# Nanobody substitutions against a Pseudomonas Rap1a domain protein

The target is a Rap1a immunity protein domain-containing protein from Pseudomonas.

Target sequence: MIKRIGLIALVSLLSCGQALADGHNLLMACKMIGQKIPTDDYSAFESGLCIGLVQGVRQTLVAYADLLPKEQRICVSPAVNNKDSVRIVVNYLEAHPNQLYLPETTLAIQAHREAFFCK

Starting nanobody, numbered sequentially along the chain: QVKLQQSGGGLVQPGGSLRLSCAASESLSNIIFLGWYRQAPGNQRELVATINSKGNTFYADSVKGRFTISRDNAKNTVYLQMNNLEPGDTAVYYCNLFISISSRKFSDYWGQGTQVTVSS

Backbone model:
Amino acid sequence: MIKRIGLIALVSLLSCGQALADGHNLLMACKMIGQKIPTDDYSAFESGLCIGLVQGVRQTLVAYADLLPKEQRICVSPAVNNKDSVRIVVNYLEAHPNQLYLPETTLAIQAHREAFFCK
Amino acid sequence: QVKLQQSGGGLVQPGGSLRLSCAASESLSNIIFLGWYRQAPGNQRELVATINSKGNTFYADSVKGRFTISRDNAKNTVYLQMNNLEPGDTAVYYCNLFISISSRKFSDYWGQGTQVTVSS
Repeated sequence: MIKRIGLIALVSLLSCGQALADGHNLLMACKMIGQKIPTDDYSAFESGLCIGLVQGVRQTLVAYADLLPKEQRICVSPAVNNKDSVRIVVNYLEAHPNQLYLPETTLAIQAHREAFFCK
Repeated sequence: QVKLQQSGGGLVQPGGSLRLSCAASESLSNIIFLGWYRQAPGNQRELVATINSKGNTFYADSVKGRFTISRDNAKNTVYLQMNNLEPGDTAVYYCNLFISISSRKFSDYWGQGTQVTVSS
């Protein structure tokens, strides 16, 4: 009897959701902004991700303020540029090390709400 | 229209202290966000310290632990206490007030600038 019947069970576990980058990733990407010019392509890329995320969060919260409850709105002076916003986010992350497991967008929103509370 | 009058700068030795003042012509009760900025010759203006309407503060890394922002609503005045001054702190310092005019209108105002010089 020469037949071998192999049962091939192909189990494909496709993650339907991707975990968002968290506060550790955001802190690492953002903390060098305004301190050093990037010396390699990876550092330049990480700086771009940081600035893009922080600017995007800030602009979205401002643009849709009227759709938010008052306590969730931000009010940002035009004197605060993108570099300043990044430093404010970094300061928030460093002050809340126990929250760095949260998604980076959540932490960026919380940082902006703490710094730019309207009233 | 809000007018800001700055004072308190000057020349100081390293390790010394100065207190900058920014007196507003109107009540600070409408201030949403308030910042101190500095600009050294040939550099971009940089944010030094902020305080919002809840009293939450931010400090640039270079001044953290040495500078303190505060406000006195009774005197309509904002302060920057600068301790352990270093030559790298030499700059013109500007105060900026971000004010609610109405529920969806805001304006910001700048002080005239105050020179701070820390001898090397």

Every structure and binding outcome here is a computational prediction, not a measurement.

## CDR2 and the surrounding loops

Trial 1 is S29D + K54R + F58Y. The binder's S29 hydrogen-bonds through backbone to target K119, K54 rests on target F117, and F58 lies against the target helix at R87, I88 and N91. If these substitutions are applied, predicted binding goes up, and this design becomes the template, the best so far against which a trial is judged. Each new residue keeps the same partners, so the contacts do not explain the gain.

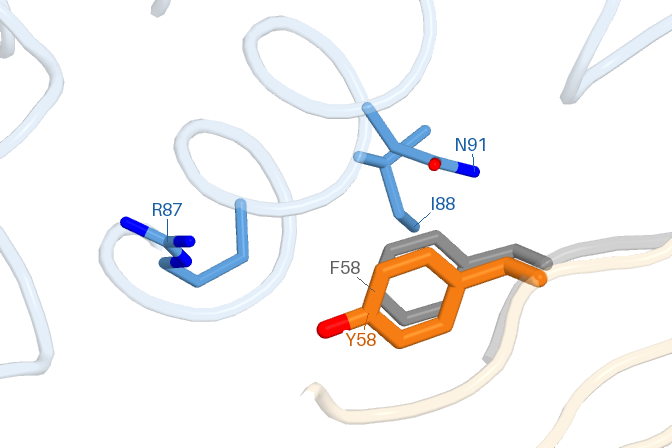
F58Y beside target R87, I88 and N91, with the old side chain gray, the new one orange and target residues blue. Throughout, dashed lines are the polar contacts of just the one model drawn; the text counts only contacts that most of the models share.

Trial 2 is R54L + N56Q + F98I. R54 touches target F117, N56 touches target E114, and F98 in CDR3 covers the target loop from C75 to P78. With the template as the baseline, the set sharply lowers predicted affinity and is dropped. No reliable complex emerges. Isoleucine may cover that loop less well than a flat ring, though the CDR2 changes could also be responsible.

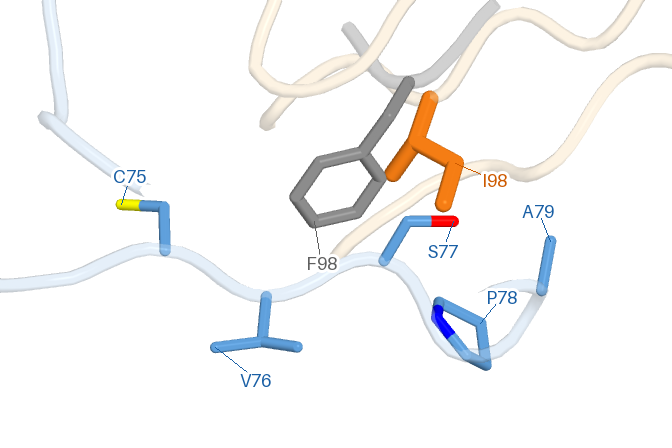
F98I overlaid on the earlier pose, with target C75 to A79.

Trial 3 is F33M + N56T + Y58F. F33 in CDR1 contacts target V80 and F116, N56 leans on target E114, and Y58 sits on the target helix. This mutant is predicted to be affinity-enhancing and becomes the template. M33 keeps only F116, F58 keeps its helix partners, and binder F98 and D108 lose touch with target P78. The T56 hydroxyl offers a plausible source of the gain, a hydrogen bond to E114, but it is not tested alone.

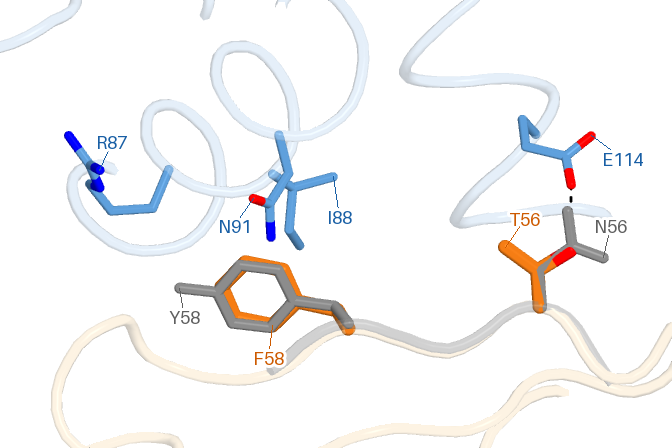
Y58F and N56T with target R87, I88, N91 and E114.

## CDR3 and its neighbors

Trial 4 is I31V + S103E + D108S. I31 grazes target K119, S103 has no stable partner, and D108 hydrogen-bonds to target S77. If the binder takes these changes, binding is expected to rise, and they are carried forward. V31 still grazes K119, E103 forms a salt bridge with target R73, and S108 settles against target P78. Binder F98 regains P78 and L47 reaches target V80. The added charge pair and closer packing may both contribute.

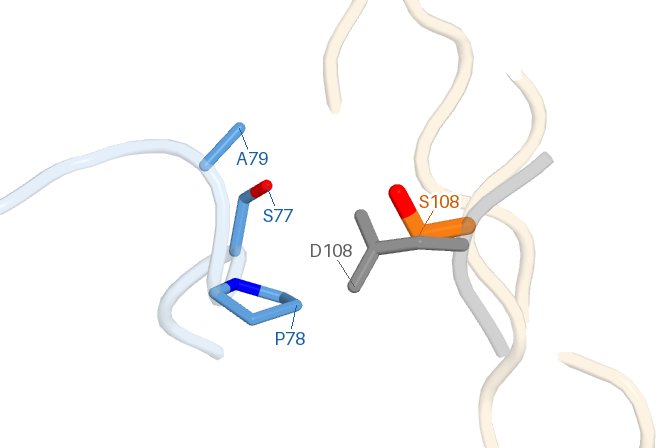
D108S with target S77, P78 and A79.

Trial 5 is S100N + R104K + F106R. S100 has no lasting contact, R104 forms a salt bridge with target D66, and F106 rests on target C75. Against the template, predicted affinity stays near baseline, so the template stands. N100 brushes target C118 and K119, and R106 still lies on C75, perhaps using its aliphatic stem. K104 lets go of D66, and binder R54 loses a salt bridge the template makes to target E114. Neither bridge seems essential.

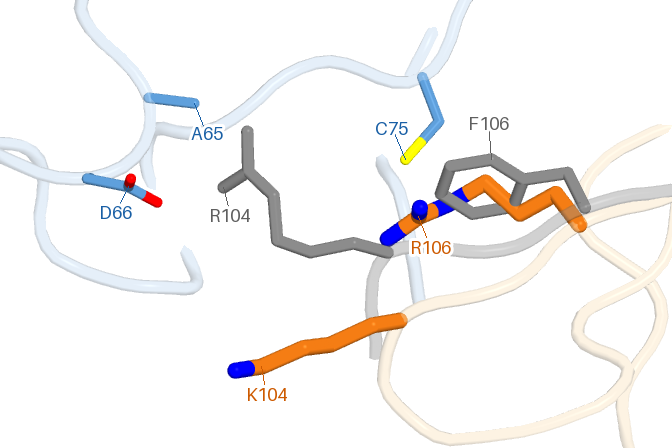
R104K and F106R with target A65, D66 and C75.

Trial 6 is S100N + R104K + S107A. Neither serine engages the target steadily, while R104 pairs with target D66. The mutant classes as affinity-neutral in the prediction and is not adopted. N100 and A107 find no steady partner, and this time K104 holds D66. Lysine can evidently supply the charge, if less consistently.

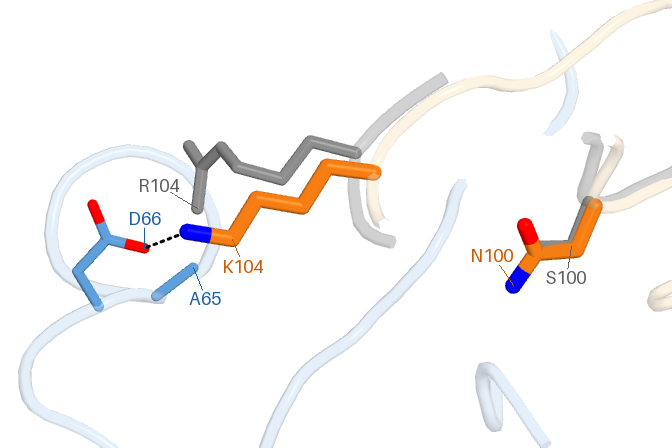
R104K and S100N with target A65 and D66.

Trial 7 is S100K + E103D + R104K. S100 is unengaged, while E103 and R104 pair with target R73 and D66. With these applied, predicted binding stays about flat and the template is unchanged. K104 keeps D66, but D103 loses R73, probably for lack of reach, and binder L47 leaves target V80. In possible compensation, K100 hydrogen-bonds to the backbone of target K119 and binder F106 reaches target C118.

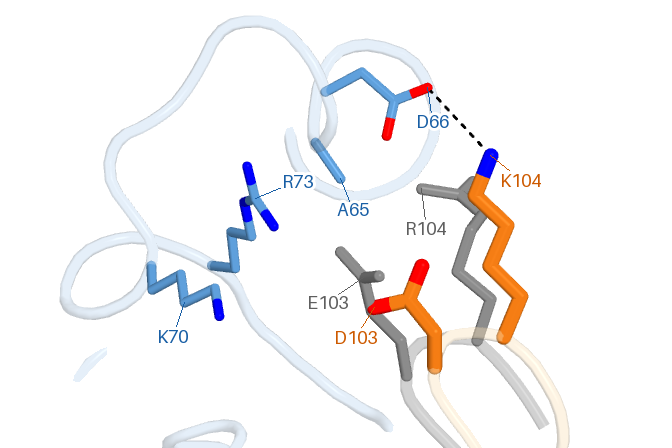
R104K and E103D with target A65, D66, K70 and R73.

## The target loops around C75 and F116

Trial 8 is D29F + M33T + F106P. D29 makes the backbone hydrogen bond to target K119, M33 lies against target F116, and F106 against target C75. Relative to the template, the set greatly lowers computed affinity and is discarded. The complex is too uncertain to read contacts from. Threonine may be too short for F116, and proline could distort CDR3.

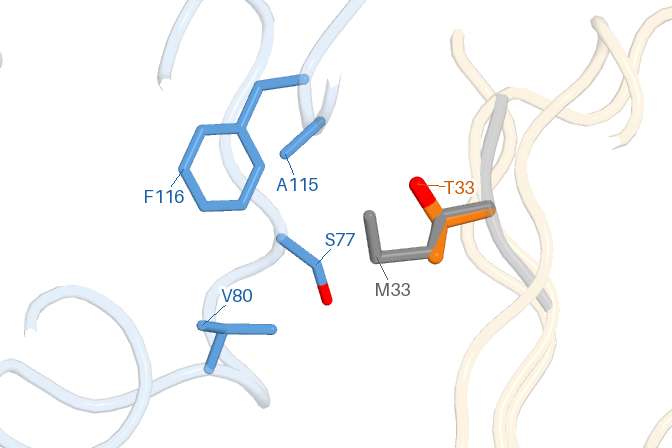
M33T overlaid on the earlier pose, with target S77, V80, A115 and F116.

Trial 9 is V31I + N96R + F98D. V31 skims target K119, N96 skims target S77 and A79, and F98 spans target C75 to P78. The prediction classes this mutant as strongly affinity-reducing, with no dependable binding mode, and the template stays. Aspartate likely pays to bury a charge where a ring covered a largely nonpolar loop, and arginine may crowd the same stretch.

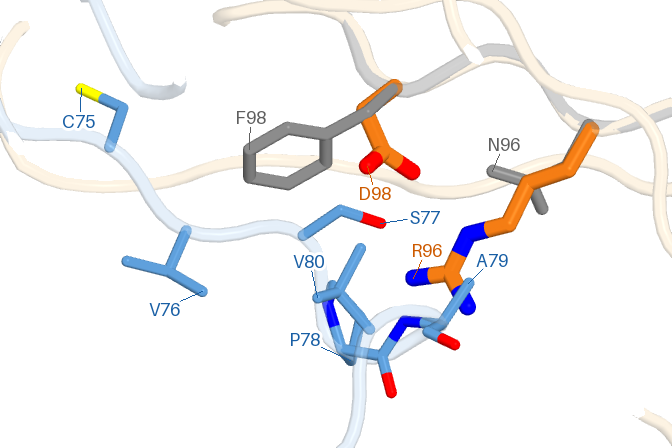
F98D and N96R overlaid on the earlier pose, with target C75 to V80.

## The target helix at R87, I88 and N91

Trial 10 is N30V + F58Y + E103I. N30 lightly touches target K119, F58 sits on the helix, and E103 pairs with target R73. If these are introduced, predicted binding falls steeply, so they are left behind. The binder has no settled placement. Tyrosine was accommodated in trial 1, which shifts suspicion toward N30V or E103I, although an earlier template also managed without the R73 bridge.

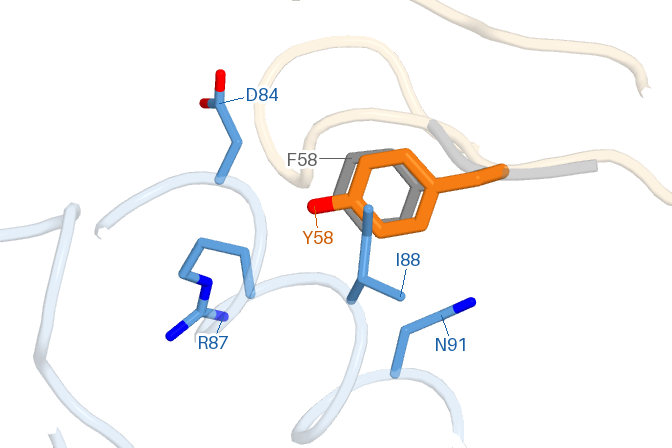
F58Y overlaid on the earlier pose, with target D84, R87, I88 and N91.

Trial 11 is R54N + F58W + E103Q. R54 bridges to target E114 and rests on target F117, F58 contacts the helix, and E103 bridges to target R73. Compared with the template, the set lowers predicted affinity substantially and is not kept. No trustworthy complex forms. The amides cannot make salt bridges, and tryptophan may be too bulky against the helix.

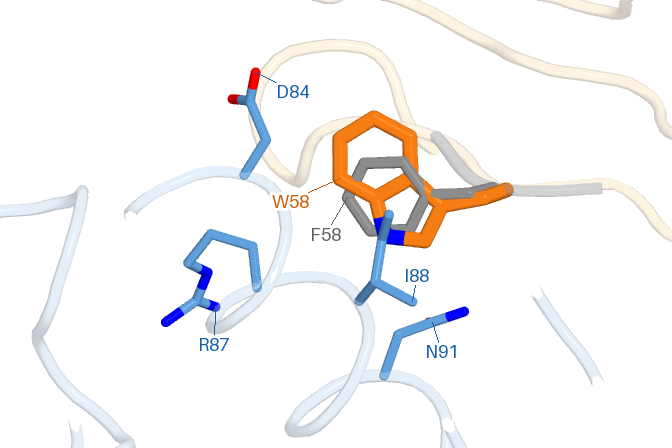
F58W overlaid on the earlier pose, with target D84, R87, I88 and N91.

Trial 12 is V31D + I32F + F58Q. V31 sits at the edge of target K119, I32 nestles against target C75 and C118, and F58 covers the helix. This mutant is predicted to be strongly affinity-reducing, and the template holds. Its placement is unresolved. Glutamine probably covers target I88 poorly, while a ring at binder position 32 may not fit beside the cysteines.

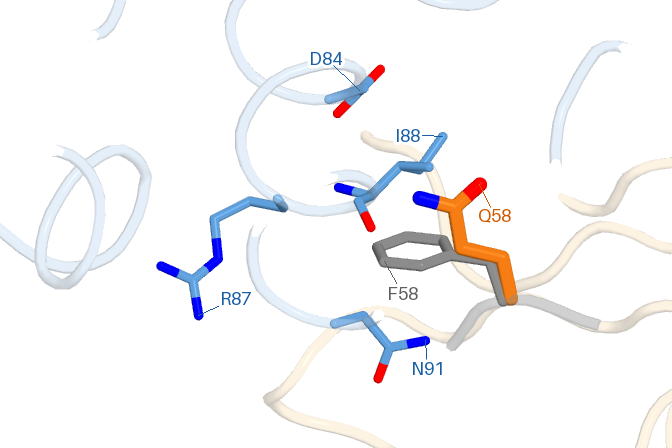
F58Q overlaid on the earlier pose, with target D84, R87, I88 and N91.

## Binder contacts around target C75

Trial 13 is N96I + E103K + F106Y. N96 just reaches target S77 and A79, E103 pairs with target R73, and F106 touches target C75. If the binder carries this set, expected binding drops heavily, and it is set aside. No credible docking remains. The charge reversal is a natural suspect, since lysine would face R73 with target K70 nearby, but it is not isolated.

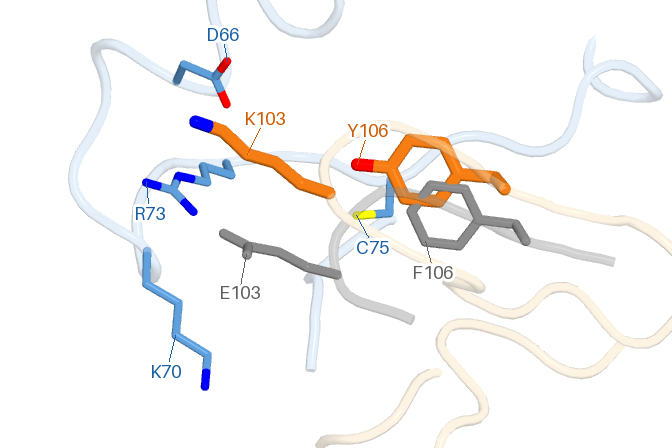
F106Y and E103K with target D66, K70, R73 and C75.

Trial 14 is D29S + M33N + F106K. D29 bonds through backbone to target K119, M33 contacts target F116, and F106 contacts target C75. From the template's baseline, predicted affinity is much lower, and the set is dropped. S29 and K106 preserve those contacts, but N33 loses F116. Binder N96 gains a hydrogen bond to target S77, while binder L47, R54 and D61 lose their links to target V80, E114 and Q35, respectively. A short polar residue at 33 plausibly loosens the interface, consistent with trial 8.

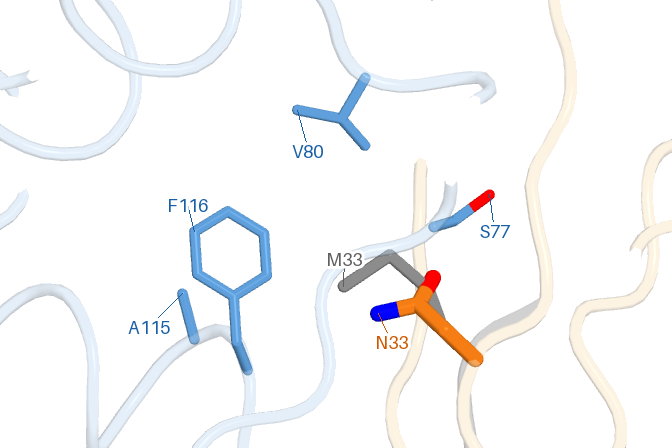
M33N with target S77, V80, A115 and F116.

## CDR2 along the target helix and C-terminal loop

Trial 15 is T57S + F58T + F106L. T57 grazes target N91, F58 lies across target R87, I88 and N91, and F106 meets target C75. The mutant is computed to be strongly affinity-reducing and goes no further. The prediction cannot place it with confidence. Threonine likely offers the helix too little surface, though F106L removes a ring as well.

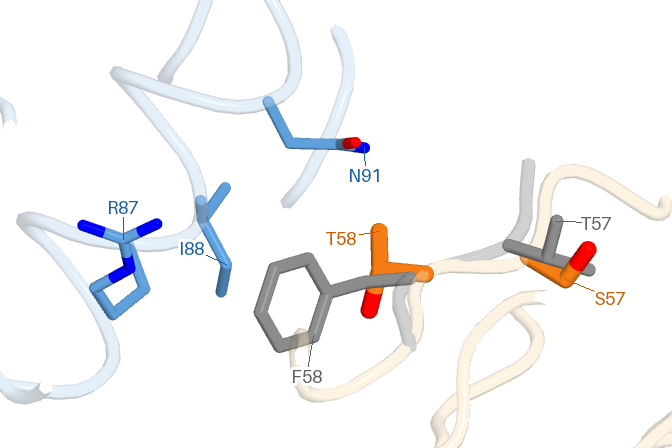
F58T and T57S overlaid on the earlier pose, with target R87, I88 and N91.

Trial 16 is F58L + F98Y + S108Q. F58 rests on the helix, F98 on target C75 to P78, and S108 on P78. If these are applied, predicted binding goes far down, leaving the template in place. Y98 keeps its partners and adds a hydrogen bond to the backbone of target V76, and Q108 keeps P78. However, L58 loses target N91, binder L47 loses target V80, and binder R54 and T56 lose their polar bonds to target E114. The extra hydrogen bond may come at the cost of the fit elsewhere.

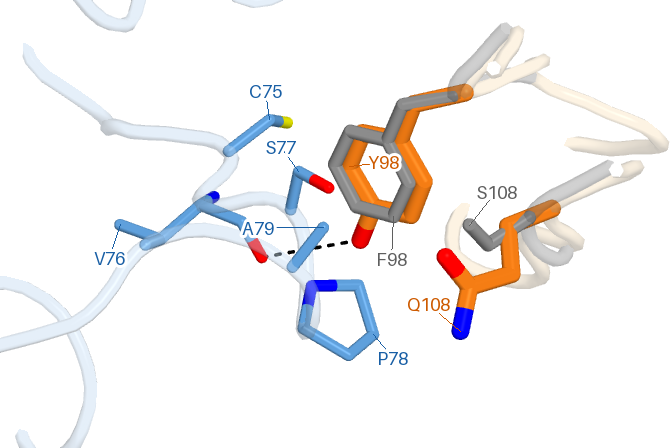
F98Y and S108Q with target C75 to A79.

Trial 17 is D29A + F58Y + S108R. D29 holds target K119 through backbone, F58 contacts the helix, and S108 touches target P78. With the template as reference, the set markedly lowers modelled affinity and is not retained. No convincing complex results. Since tyrosine has been accommodated at 58 and the K119 bond survives with serine at 29, a bulky arginine beside P78 is a reasonable but unproven cause.

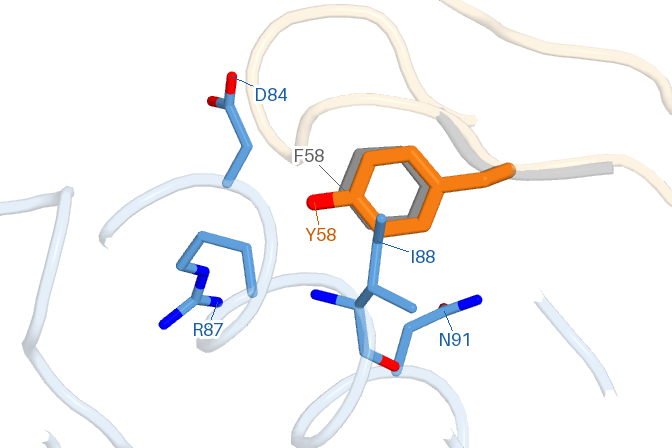
F58Y overlaid on the earlier pose, with target D84, R87, I88 and N91.

Trial 18 is R54Y + F58W + N96L. R54 engages target E114 and F117, F58 the helix, and N96 only the fringe of target S77 and A79. The predicted class is strongly affinity-reducing, so the template remains. The binding mode is undefined. As in trial 11, tryptophan arrives together with loss of the charge at 54, so their effects cannot be separated.

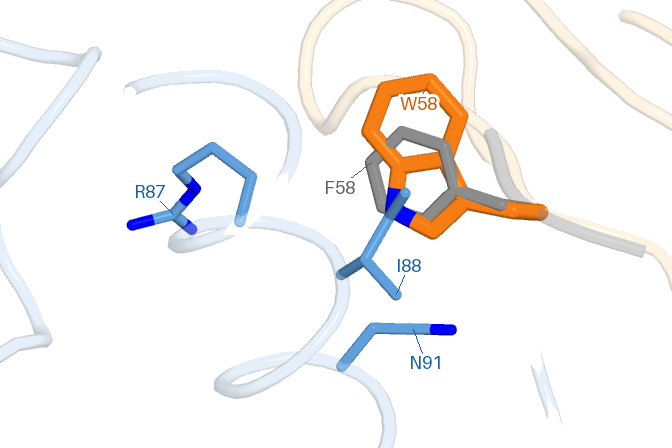
F58W overlaid on the earlier pose, with target R87, I88 and N91.

Trial 19 is I32L + S53T + R54Y. I32 touches target C75 and C118, S53 touches target K119, and R54 engages target E114 and F117. If this set is applied, predicted binding falls sharply, and it is not carried forward. No well-defined complex appears. Tyrosine cannot replace the charge pairing with E114, and even modest changes in branching at 32 and 53 may upset a close fit.

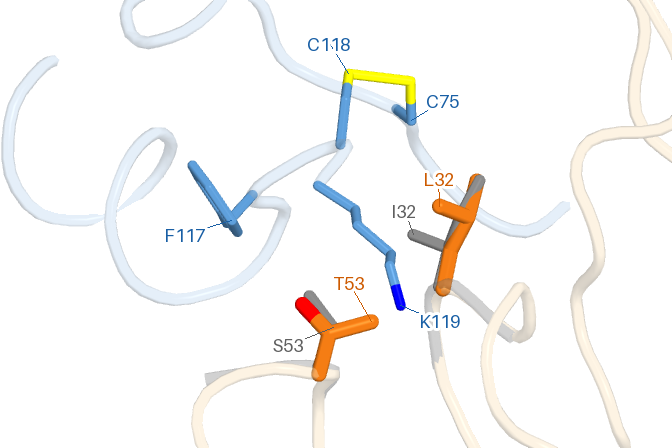
I32L and S53T overlaid on the earlier pose, with target C75, F117, C118 and K119.

## The interface as a whole

The best design comes from trial 4 and differs from the start by S29D + I31V + F33M + K54R + N56T + S103E + D108S. It is predicted to bind far better than the start, with a confidently modelled interface.

Final sequence: QVKLQQSGGGLVQPGGSLRLSCAASESLDNVIMLGWYRQAPGNQRELVATINSRGTTFYADSVKGRFTISRDNAKNTVYLQMNNLEPGDTAVYYCNLFISISERKFSSYWGQGTQVTVSS

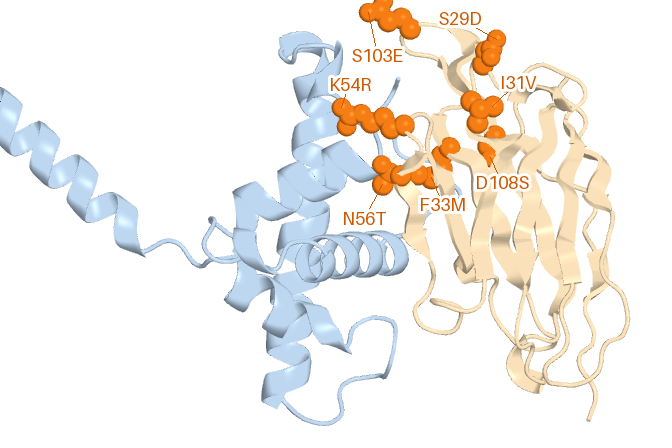
The whole final complex, with the target pale blue, the binder pale orange and side chains that differ from the start as orange spheres.

Because substitutions always come in groups, preferences at single positions are inferences. The predictions favor a nonpolar core, with binder F98 over target C75 to P78 and F58 on target R87, I88 and N91, where tyrosine can also fit. They favor binder I32 against target C75 and C118, and a long nonpolar residue such as M33 against target F116. Framework residues Y37 and W110 meet target A79, L47 meets target V80 and D84, and D61 pairs with target R87.

Around that core, the predictions favor complementary polar groups: binder R54 and T56 at target E114, E103 at target R73, and arginine or lysine at 104 facing target D66. A small serine at binder position 108 suits target P78, while positions 100 and 107 appear more permissive.

The predictions argue against replacing F98, using tryptophan or nonaromatic residues at 58, placing short polar residues at 33, removing the positive charge at 54, or facing target R73 with a like charge.